The target was an anti-sigma factor antagonist from Alphaproteobacteria. Its site was a largely helical surface, with a hydrophobic patch bordered by polar and charged residues.

Target sequence: MELHESTQDGVTIIAPKGNINRATSPELQARLGPMVEEGRSVVVDLSEAATVSSAGLRVMFIIAKAAGENSKFVLASPNEMVADILNVTGFASLITVKDDVESAISYVNSQ

Starting nanobody (VHH): QVQLVESGGGSVQAGGSLRLSCAASGVNIAKNVMGWFRQAPGKQREFVAAIIYPRDKTYYADSVKGRFTITRDNAKNTMYLQMDSLKPEDTAVYYCNADPFFWLPGDYDYWGQGTQVTVSS

Here is the predicted structure of the unmutated complex.
Amino acid sequence: MELHESTQDGVTIIAPKGNINRATSPELQARLGPMVEEGRSVVVDLSEAATVSSAGLRVMFIIAKAAGENSKFVLASPNEMVADILNVTGFASLITVKDDVESAISYVNSQ
Amino acid sequence: QVQLVESGGGSVQAGGSLRLSCAASGVNIAKNVMGWFRQAPGKQREFVAAIIYPRDKTYYADSVKGRFTITRDNAKNTMYLQMDSLKPEDTAVYYCNADPFFWLPGDYDYWGQGTQVTVSS
């Protein structure tokens, strides 16, 4: 799975490309888990995530729980289908989701 | 035990139509995000269409929008993909996917075995 990393205003941004599912999400967990355990705040830029499955959401929830109060874990820029999935599943009430990366960075830095 | 069985694949000339079916057992499609994916030889599996409970909102890949229509019949526990104006680039194995989005550990998305669609120019 392609994972693009950048930093903006002290915030790490990880942008997965393609499908976030059972086959691809272990790599996402292996990349992001250590970051949040070290206390780094992470924004996941979903703008190039074509789809997300329940296995993908489970991994993101595990990462969010690992971040706890030590760091922020925020999802940003879901496409319309992914946003609909996050809403109908109730996932958006469990993990912070922002419409764009700039809003996610502002959220992370205001806390 | 969950099973998804695709049918309706075959060979067709460009411009033709096919209708795929995905018959489900062991899962209630009305409570799942249902989707179609396809994989051409040497390419990654790509998203085609989805239908999302409870209001049956539909979503399509740009490459098929306006030509393909996803529907489901909850009484028959069957999902369909109507494929019109078929092009050679639509040639692929088409897979049915069902995802209940439960938060418990384990794998809860399910896949069919696939059905071949071949479009000749």
């Amino acid at each position: 799975m392609e994972l693009h990393e950048s930093t903006q205003d002290g915030v790490t941004i990880i942008a997965p490309k393609g499908n976030i599912n059972r086959a691809t999400s272990p790599e996402l967990q292996a990349r992001l888990g250590p970051m949040v355990e070290e206390g780094r705040s992470v924004v996941v830029d979903l703008s190039e995530a074509a789809t997300v499955s329940s296995a993908g959401l489970r991994v993101m929830f595990i990462i969010a729980k690992a971040a706890g109060e030590n760091s922020k874990f925020v999802l940003a820029s879901p496409n319309e289908m992914v946003a609909d999935i996050l809403n109908v599943t109730g996932f958006a009430s469990l993990i912070t989701v922002k419409d764009d990366v700039e809003s996610a960075i502002s959220y992370v830095n205001s806390q | 035990q969950v099973q998804l069985v695709e049918s309706g694949g075959g060979s067709v000339q460009a411009g033709g139509s096919l209708r795929l079916s995905c018959a489900a057992s062991g899962v209630n499609i009305a409570k799942n995000v249902m989707g179609w994916f396809r994989q051409a030889p040497g390419k990654q599996r790509e998203f085609v269409a989805a239908i999302i409970y409870p209001r049956d909102k539909t979503y399509y890949a740009d490459s098929v929008k306006g030509r393909f229509t996803i529907t489901r019949d909850n009484a028959k526990n069957t999902m369909y993909l109507q494929m019109d104006s078929l092009k050679p680039e639509d040639t692929a194995v088409y897979y049915c996917n069902a995802d209940p989005f439960f938060w418990l550990p384990g794998d809860y998305d399910y896949w069919g075995q696939g059905t071949q669609v071949t479009v000749s120019s």

Numbering is sequential along each chain, with no antibody scheme. All structures and outcomes here are computed predictions, untested by experiment.

Initially, the binder's CDR3 laid Phe101 and Trp103 on the hydrophobic patch, while its CDR2 faced the target helix bearing Glu80 and Asp84. Each variant was built on, and compared with, the best design so far: the baseline.

## Variant 1: F102D

Due to F102D, the predicted interaction was reinforced. Phe102 in CDR3 had only grazed target Ser54, and aspartate made no lasting contact, so the contacts didn't explain the gain. The substitution entered the baseline.

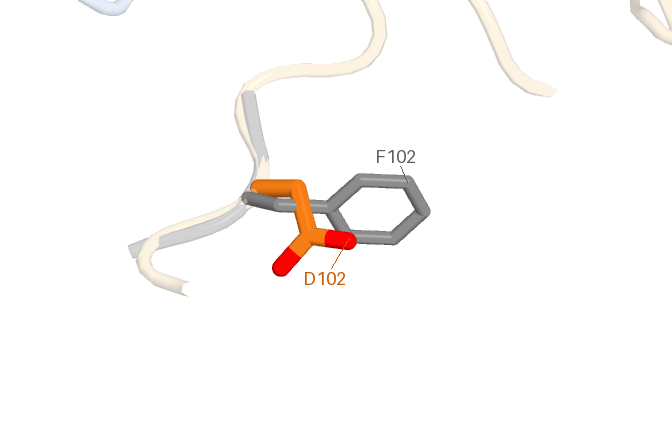
F102D, with the old side chain gray and the new one orange; target residues, blue in other close-ups, are too distant to appear. Dashes in these pictures mark polar contacts in a single prediction; a bond that most other predictions lack is treated as absent in the text.

## Variant 2: Y59R, G106Q, Y108L

The Y59R/G106Q/Y108L variant showed far poorer predicted binding and was dropped. Tyr59 in CDR2 had rested against target Glu80, Met81 and Asp84, hydrogen-bonding to the last, while the two CDR3 residues hardly reached the target. Losing the tyrosine was a plausible cause, but the complex couldn't be modelled reliably.

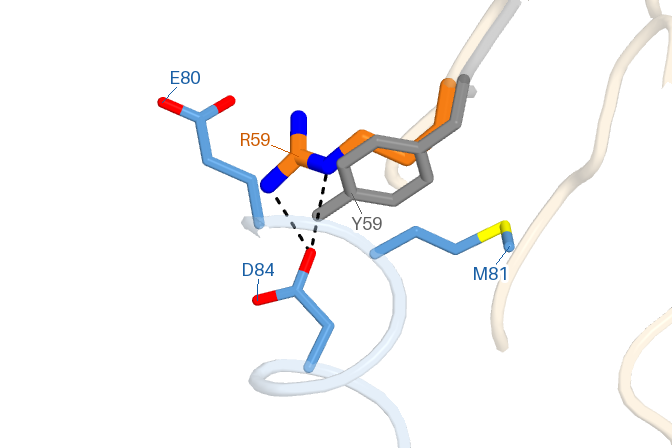
Y59R beside target Glu80, Met81 and Asp84.

## Variant 3: V33P, Y59W

Let's talk about V33P with Y59W. The pair badly hurt predicted binding and left the binder's placement uncertain. Val33 in CDR1 had touched target Ile85. Proline may have distorted that loop, or tryptophan may have fitted poorly in the tyrosine's place. Neither was kept.

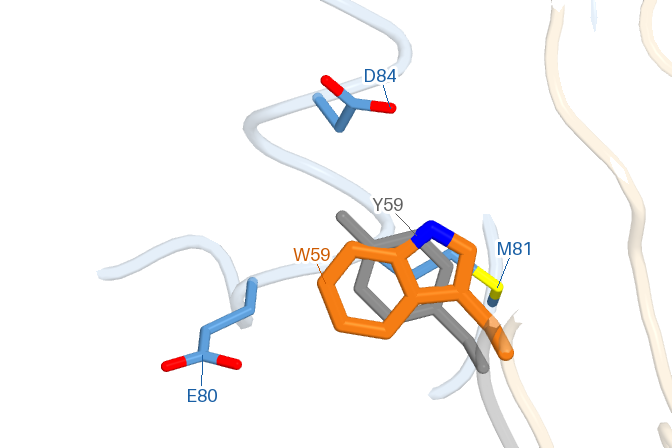
Y59W beside target Glu80, Met81 and Asp84.

## Variant 4: D99S

The effect of D99S on predicted binding was strongly negative. Asp99 in CDR3 had hydrogen-bonded to both the backbone and side chain of target Ser54. Serine merely sat against target Ser53, probably too short to reproduce the carboxylate's bonds. Aspartate stayed.

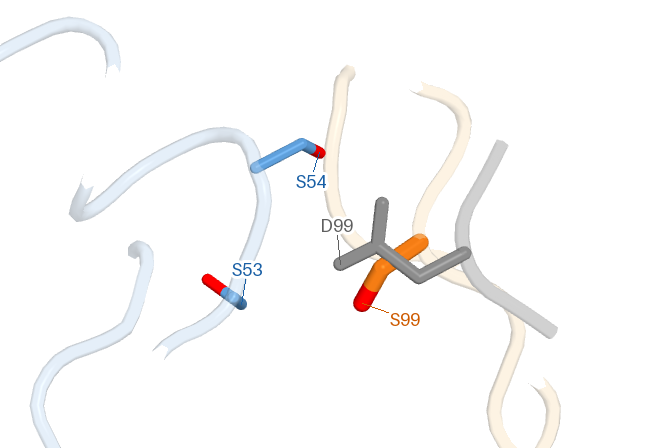
D99S with target Ser53 and Ser54.

## Variant 5: D109E

I'd call D109E a predicted winner for binding the target. Asp109 in CDR3 had bonded to target Arg22 through its own backbone. Glutamate lay against target Arg22 and Ser53, hydrogen-bonding to the arginine's backbone and to the serine. Its extra methylene probably brought the carboxylate within reach, and it joined the baseline.

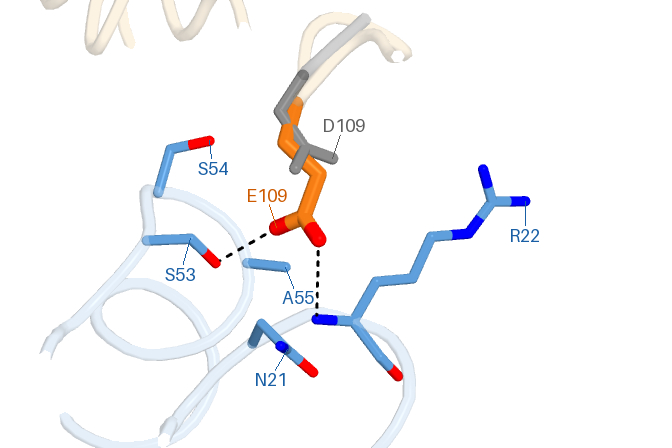
D109E among target Asn21, Arg22, Ser53, Ser54 and Ala55.

## Variant 6: Y59S, F101T, L104I

Due to Y59S, F101T and L104I, the modelled interaction was severely undermined. Ser59 retained only target Met81. Phe101 had covered target Ser53, Ser54, Leu57, Ile85 and Thr89, whereas the small, polar threonine scarcely reached the surface. Binder position 104 also lost its backbone hydrogen bond to target Arg58. Any of these losses could have mattered, and the baseline stood.

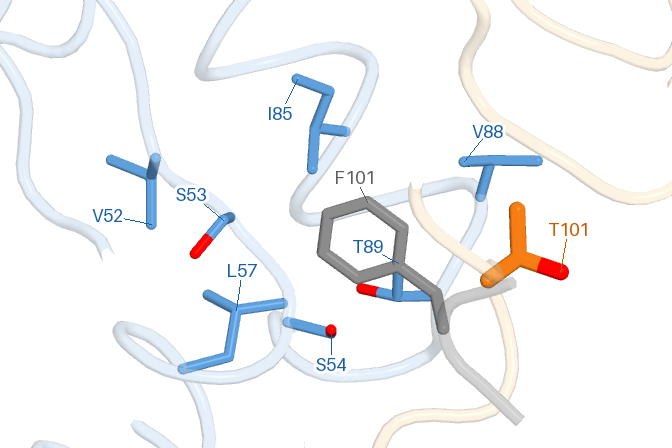
F101T with target residues including Leu57, Ile85 and Thr89.

## Variant 7: Y53V, Y59K

The Y53V/Y59K variant showed much poorer computed binding and was discarded. Binder position 53 only skimmed the target with either residue. Lys59 formed salt bridges with target Glu80 and Asp84, but lacked the ring's packing against Asp84. Complementary charge apparently wasn't enough to offset what the pair removed.

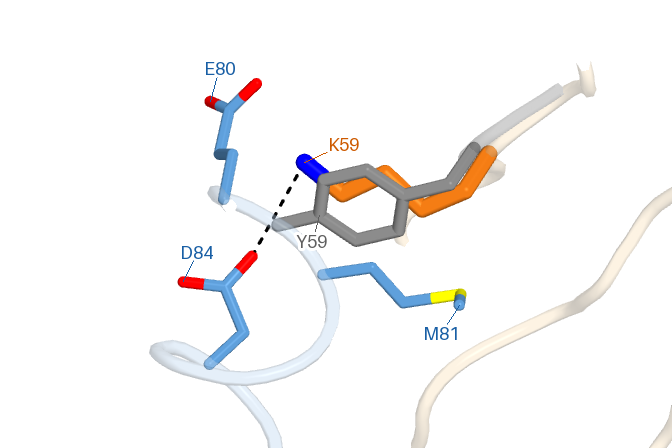
Y59K beside target Glu80, Met81 and Asp84.

## Variant 8: K57H, Y59W, D99Q

Let's talk about K57H, Y59W and D99Q. Together they greatly hurt predicted binding, and none was retained. They replaced the binder's salt-bridge partner for target Glu80 and its hydrogen-bond partners for target Asp84 and Ser54. Without a dependable model of the complex, the new contacts were unknown.

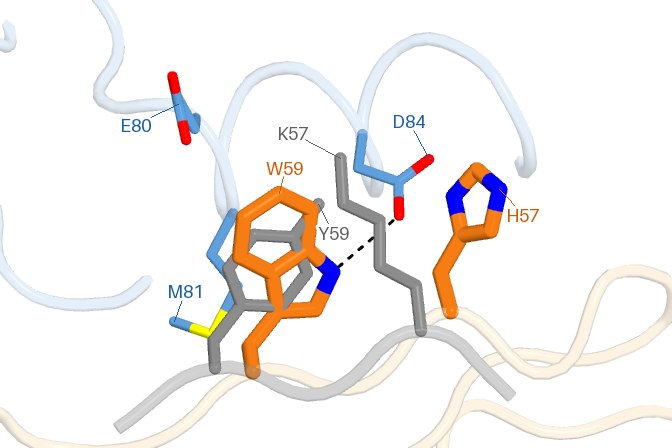
Y59W and K57H near target Glu80, Met81 and Asp84.

## Variant 9: Y108T

The effect of Y108T on predicted binding was about neutral. This CDR3 position exchanged packing against target Arg22 for a hydrogen bond to it, perhaps an even trade. The baseline kept tyrosine.

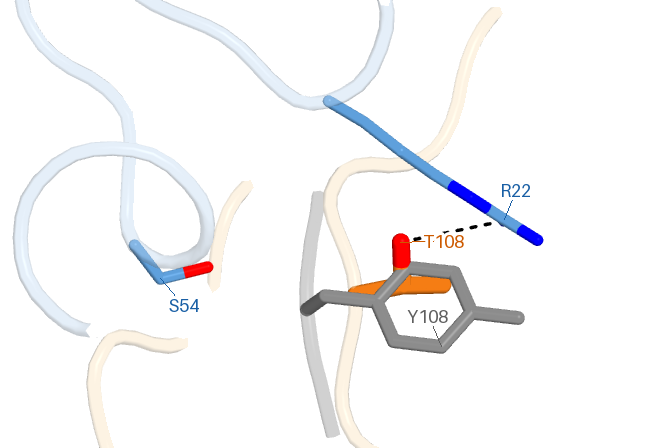
Y108T with target Arg22 and Ser54.

## Variant 10: I52Y, Y59K, F101T

I'd call I52Y/Y59K/F101T a predicted loser for binding the target. In CDR2, Tyr52 gained a hydrogen bond to target Asp84 but gave up isoleucine's contact with target Ile85, and Lys59 held only target Met81. Thr101 again left the hydrophobic patch largely uncovered. The losses seemingly outweighed the new bonds, and the baseline stood.

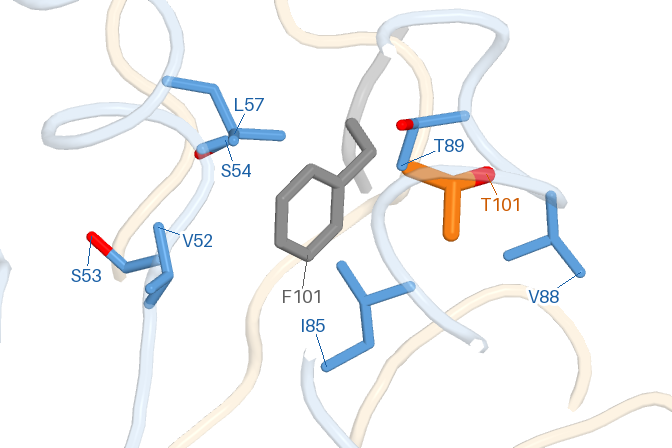
F101T facing target residues including Leu57, Ile85, Val88 and Thr89.

## Variant 11: V33Y, E109D

Due to V33Y and E109D, the predicted interaction was undermined, so neither carried forward. Tyr33 met target Ile85 more fully than valine had, but Asp109 lost the hydrogen bonds to target Arg22 and Ser53. That fitted the earlier preference for glutamate's reach, though the tyrosine may also have contributed.

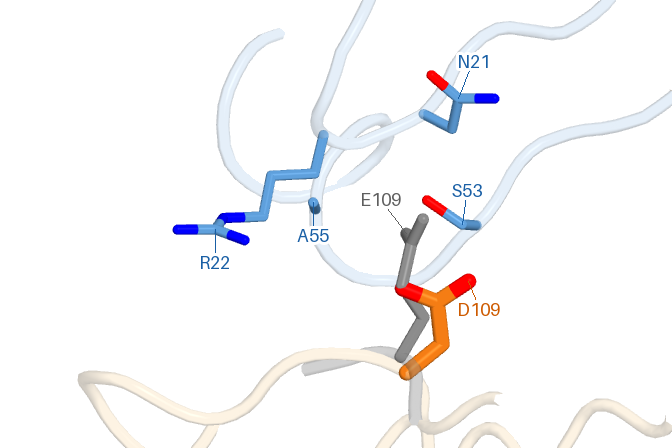
E109D among target Asn21, Arg22, Ser53 and Ala55.

## Variant 12: D99H

The D99H variant showed far poorer predicted binding and was rejected. Histidine touched target Ser53 and Ser54 without aspartate's hydrogen bonds, and binder Phe101 lost its packing against target Ser53 and Ile85. With both a smaller and a larger replacement faring badly, the carboxylate's bonds looked important.

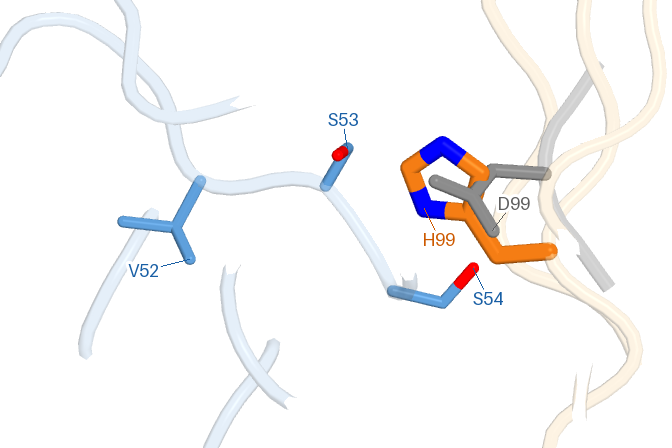
D99H with target Val52, Ser53 and Ser54.

## Variant 13: R55I, W103F

Let's talk about R55I with W103F. The pair helped predicted binding and entered the baseline. Arg55 in CDR2 had no stable partner, whereas isoleucine settled against target Asp84 and Val88. Phe103 kept tryptophan's contacts with target Arg58 and Phe91 and added Ser54 and Leu57. Binder Lys57 also gained a salt bridge to target Asp84. Better nonpolar fit at either substituted position could explain the gain.

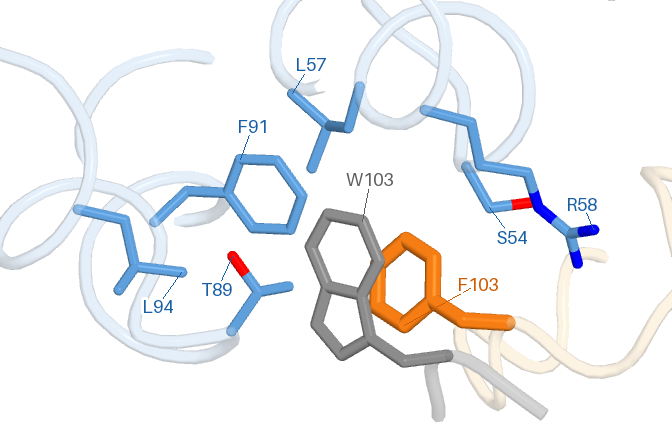
W103F with target residues including Leu57, Arg58 and Phe91.

## Variant 14: P100R, F101L, Y108S

The effect of P100R, F101L and Y108S on predicted binding was positive, and all three were kept. Binder position 100 had no regular contact before or after. Leu101 covered less than phenylalanine but, unlike threonine, still packed against target Ile85 and Thr89. Ser108 traded tyrosine's packing for backbone and side-chain hydrogen bonds to target Ser54. Binder Phe103 and Leu104 now reached target Phe61, suggesting that CDR3 had resettled, although no single substitution could be credited.

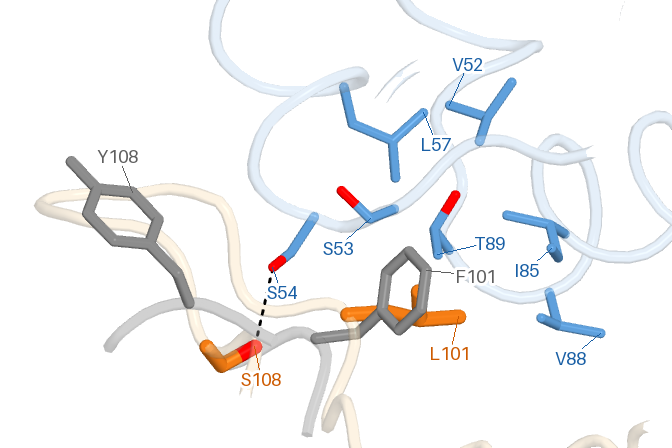
F101L and Y108S with target residues including Ser54, Ile85 and Thr89.

## Variant 15: D107G

I'd call D107G a loser for predicted binding. Asp107 in CDR3 had formed a salt bridge with target Arg22 and nestled against target Ser54 and Ala55. Glycine surrendered those contacts and may have loosened the loop, since binder Phe103 and Leu104 lost contacts too. Aspartate stayed.

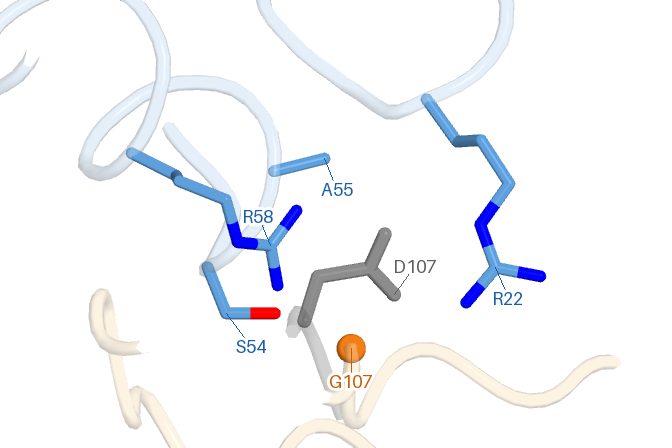
D107G among target Arg22, Ser54, Ala55 and Arg58.

## Variant 16: G106E

With G106E, the predicted interaction was essentially undisturbed. Glycine and glutamate alike only brushed target Arg58, so the added charge found no salt bridge. The baseline was unchanged.

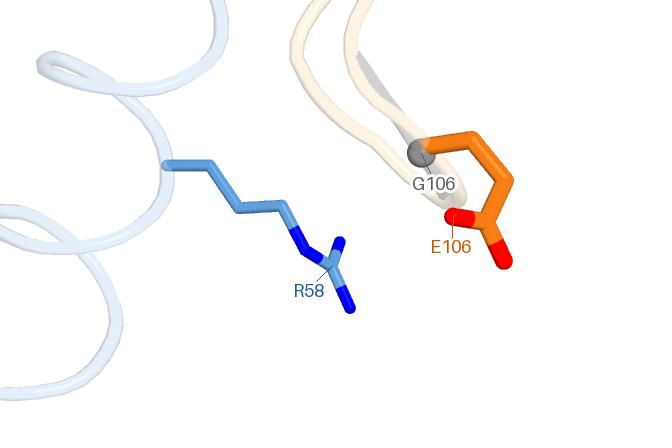
G106E near target Arg58.

## The resulting design

The best design was variant 14, predicted to bind far better than the start. It carried R55I, P100R, F101L, F102D, W103F, Y108S and D109E.

Final sequence: QVQLVESGGGSVQAGGSLRLSCAASGVNIAKNVMGWFRQAPGKQREFVAAIIYPIDKTYYADSVKGRFTITRDNAKNTMYLQMDSLKPEDTAVYYCNADRLDFLPGDSEYWGQGTQVTVSS

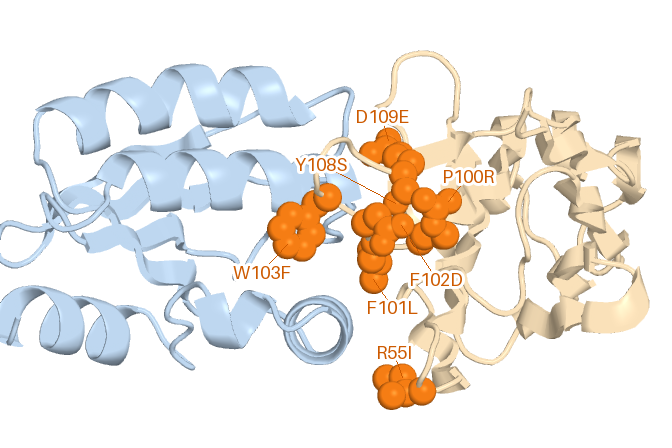
The final complex, with the target pale blue, the binder pale orange and side chains that differ from the start as orange spheres.

## What this target wants

The predictions favored a hydrophobic CDR3 core flanked by well-placed polar groups. Binder Leu101 covered target Ile85 and Thr89, while binder Phe103 lay against target Leu57, Phe61 and Phe91. Around target Arg22, Ser53 and Ser54, they favored acidic binder residues, each supported by a single substitution: Asp99 for hydrogen bonds, Asp107 for a salt bridge and the longer Glu109 for reach. Binder Ser108 added a small hydroxyl side chain to that network.

In CDR2, the favored arrangement put binder Tyr59 and Lys57 against target Glu80 and Asp84, and nonpolar binder Ile55 against target Val88. The framework's Phe37 and Phe47 rested on target Thr51 and were never varied.

The predictions argued against replacing Asp99, removing the side chain of Asp107 or shortening Glu109. Every variant that replaced Tyr59 or put threonine at 101 also fared worse, although those substitutions always came with others.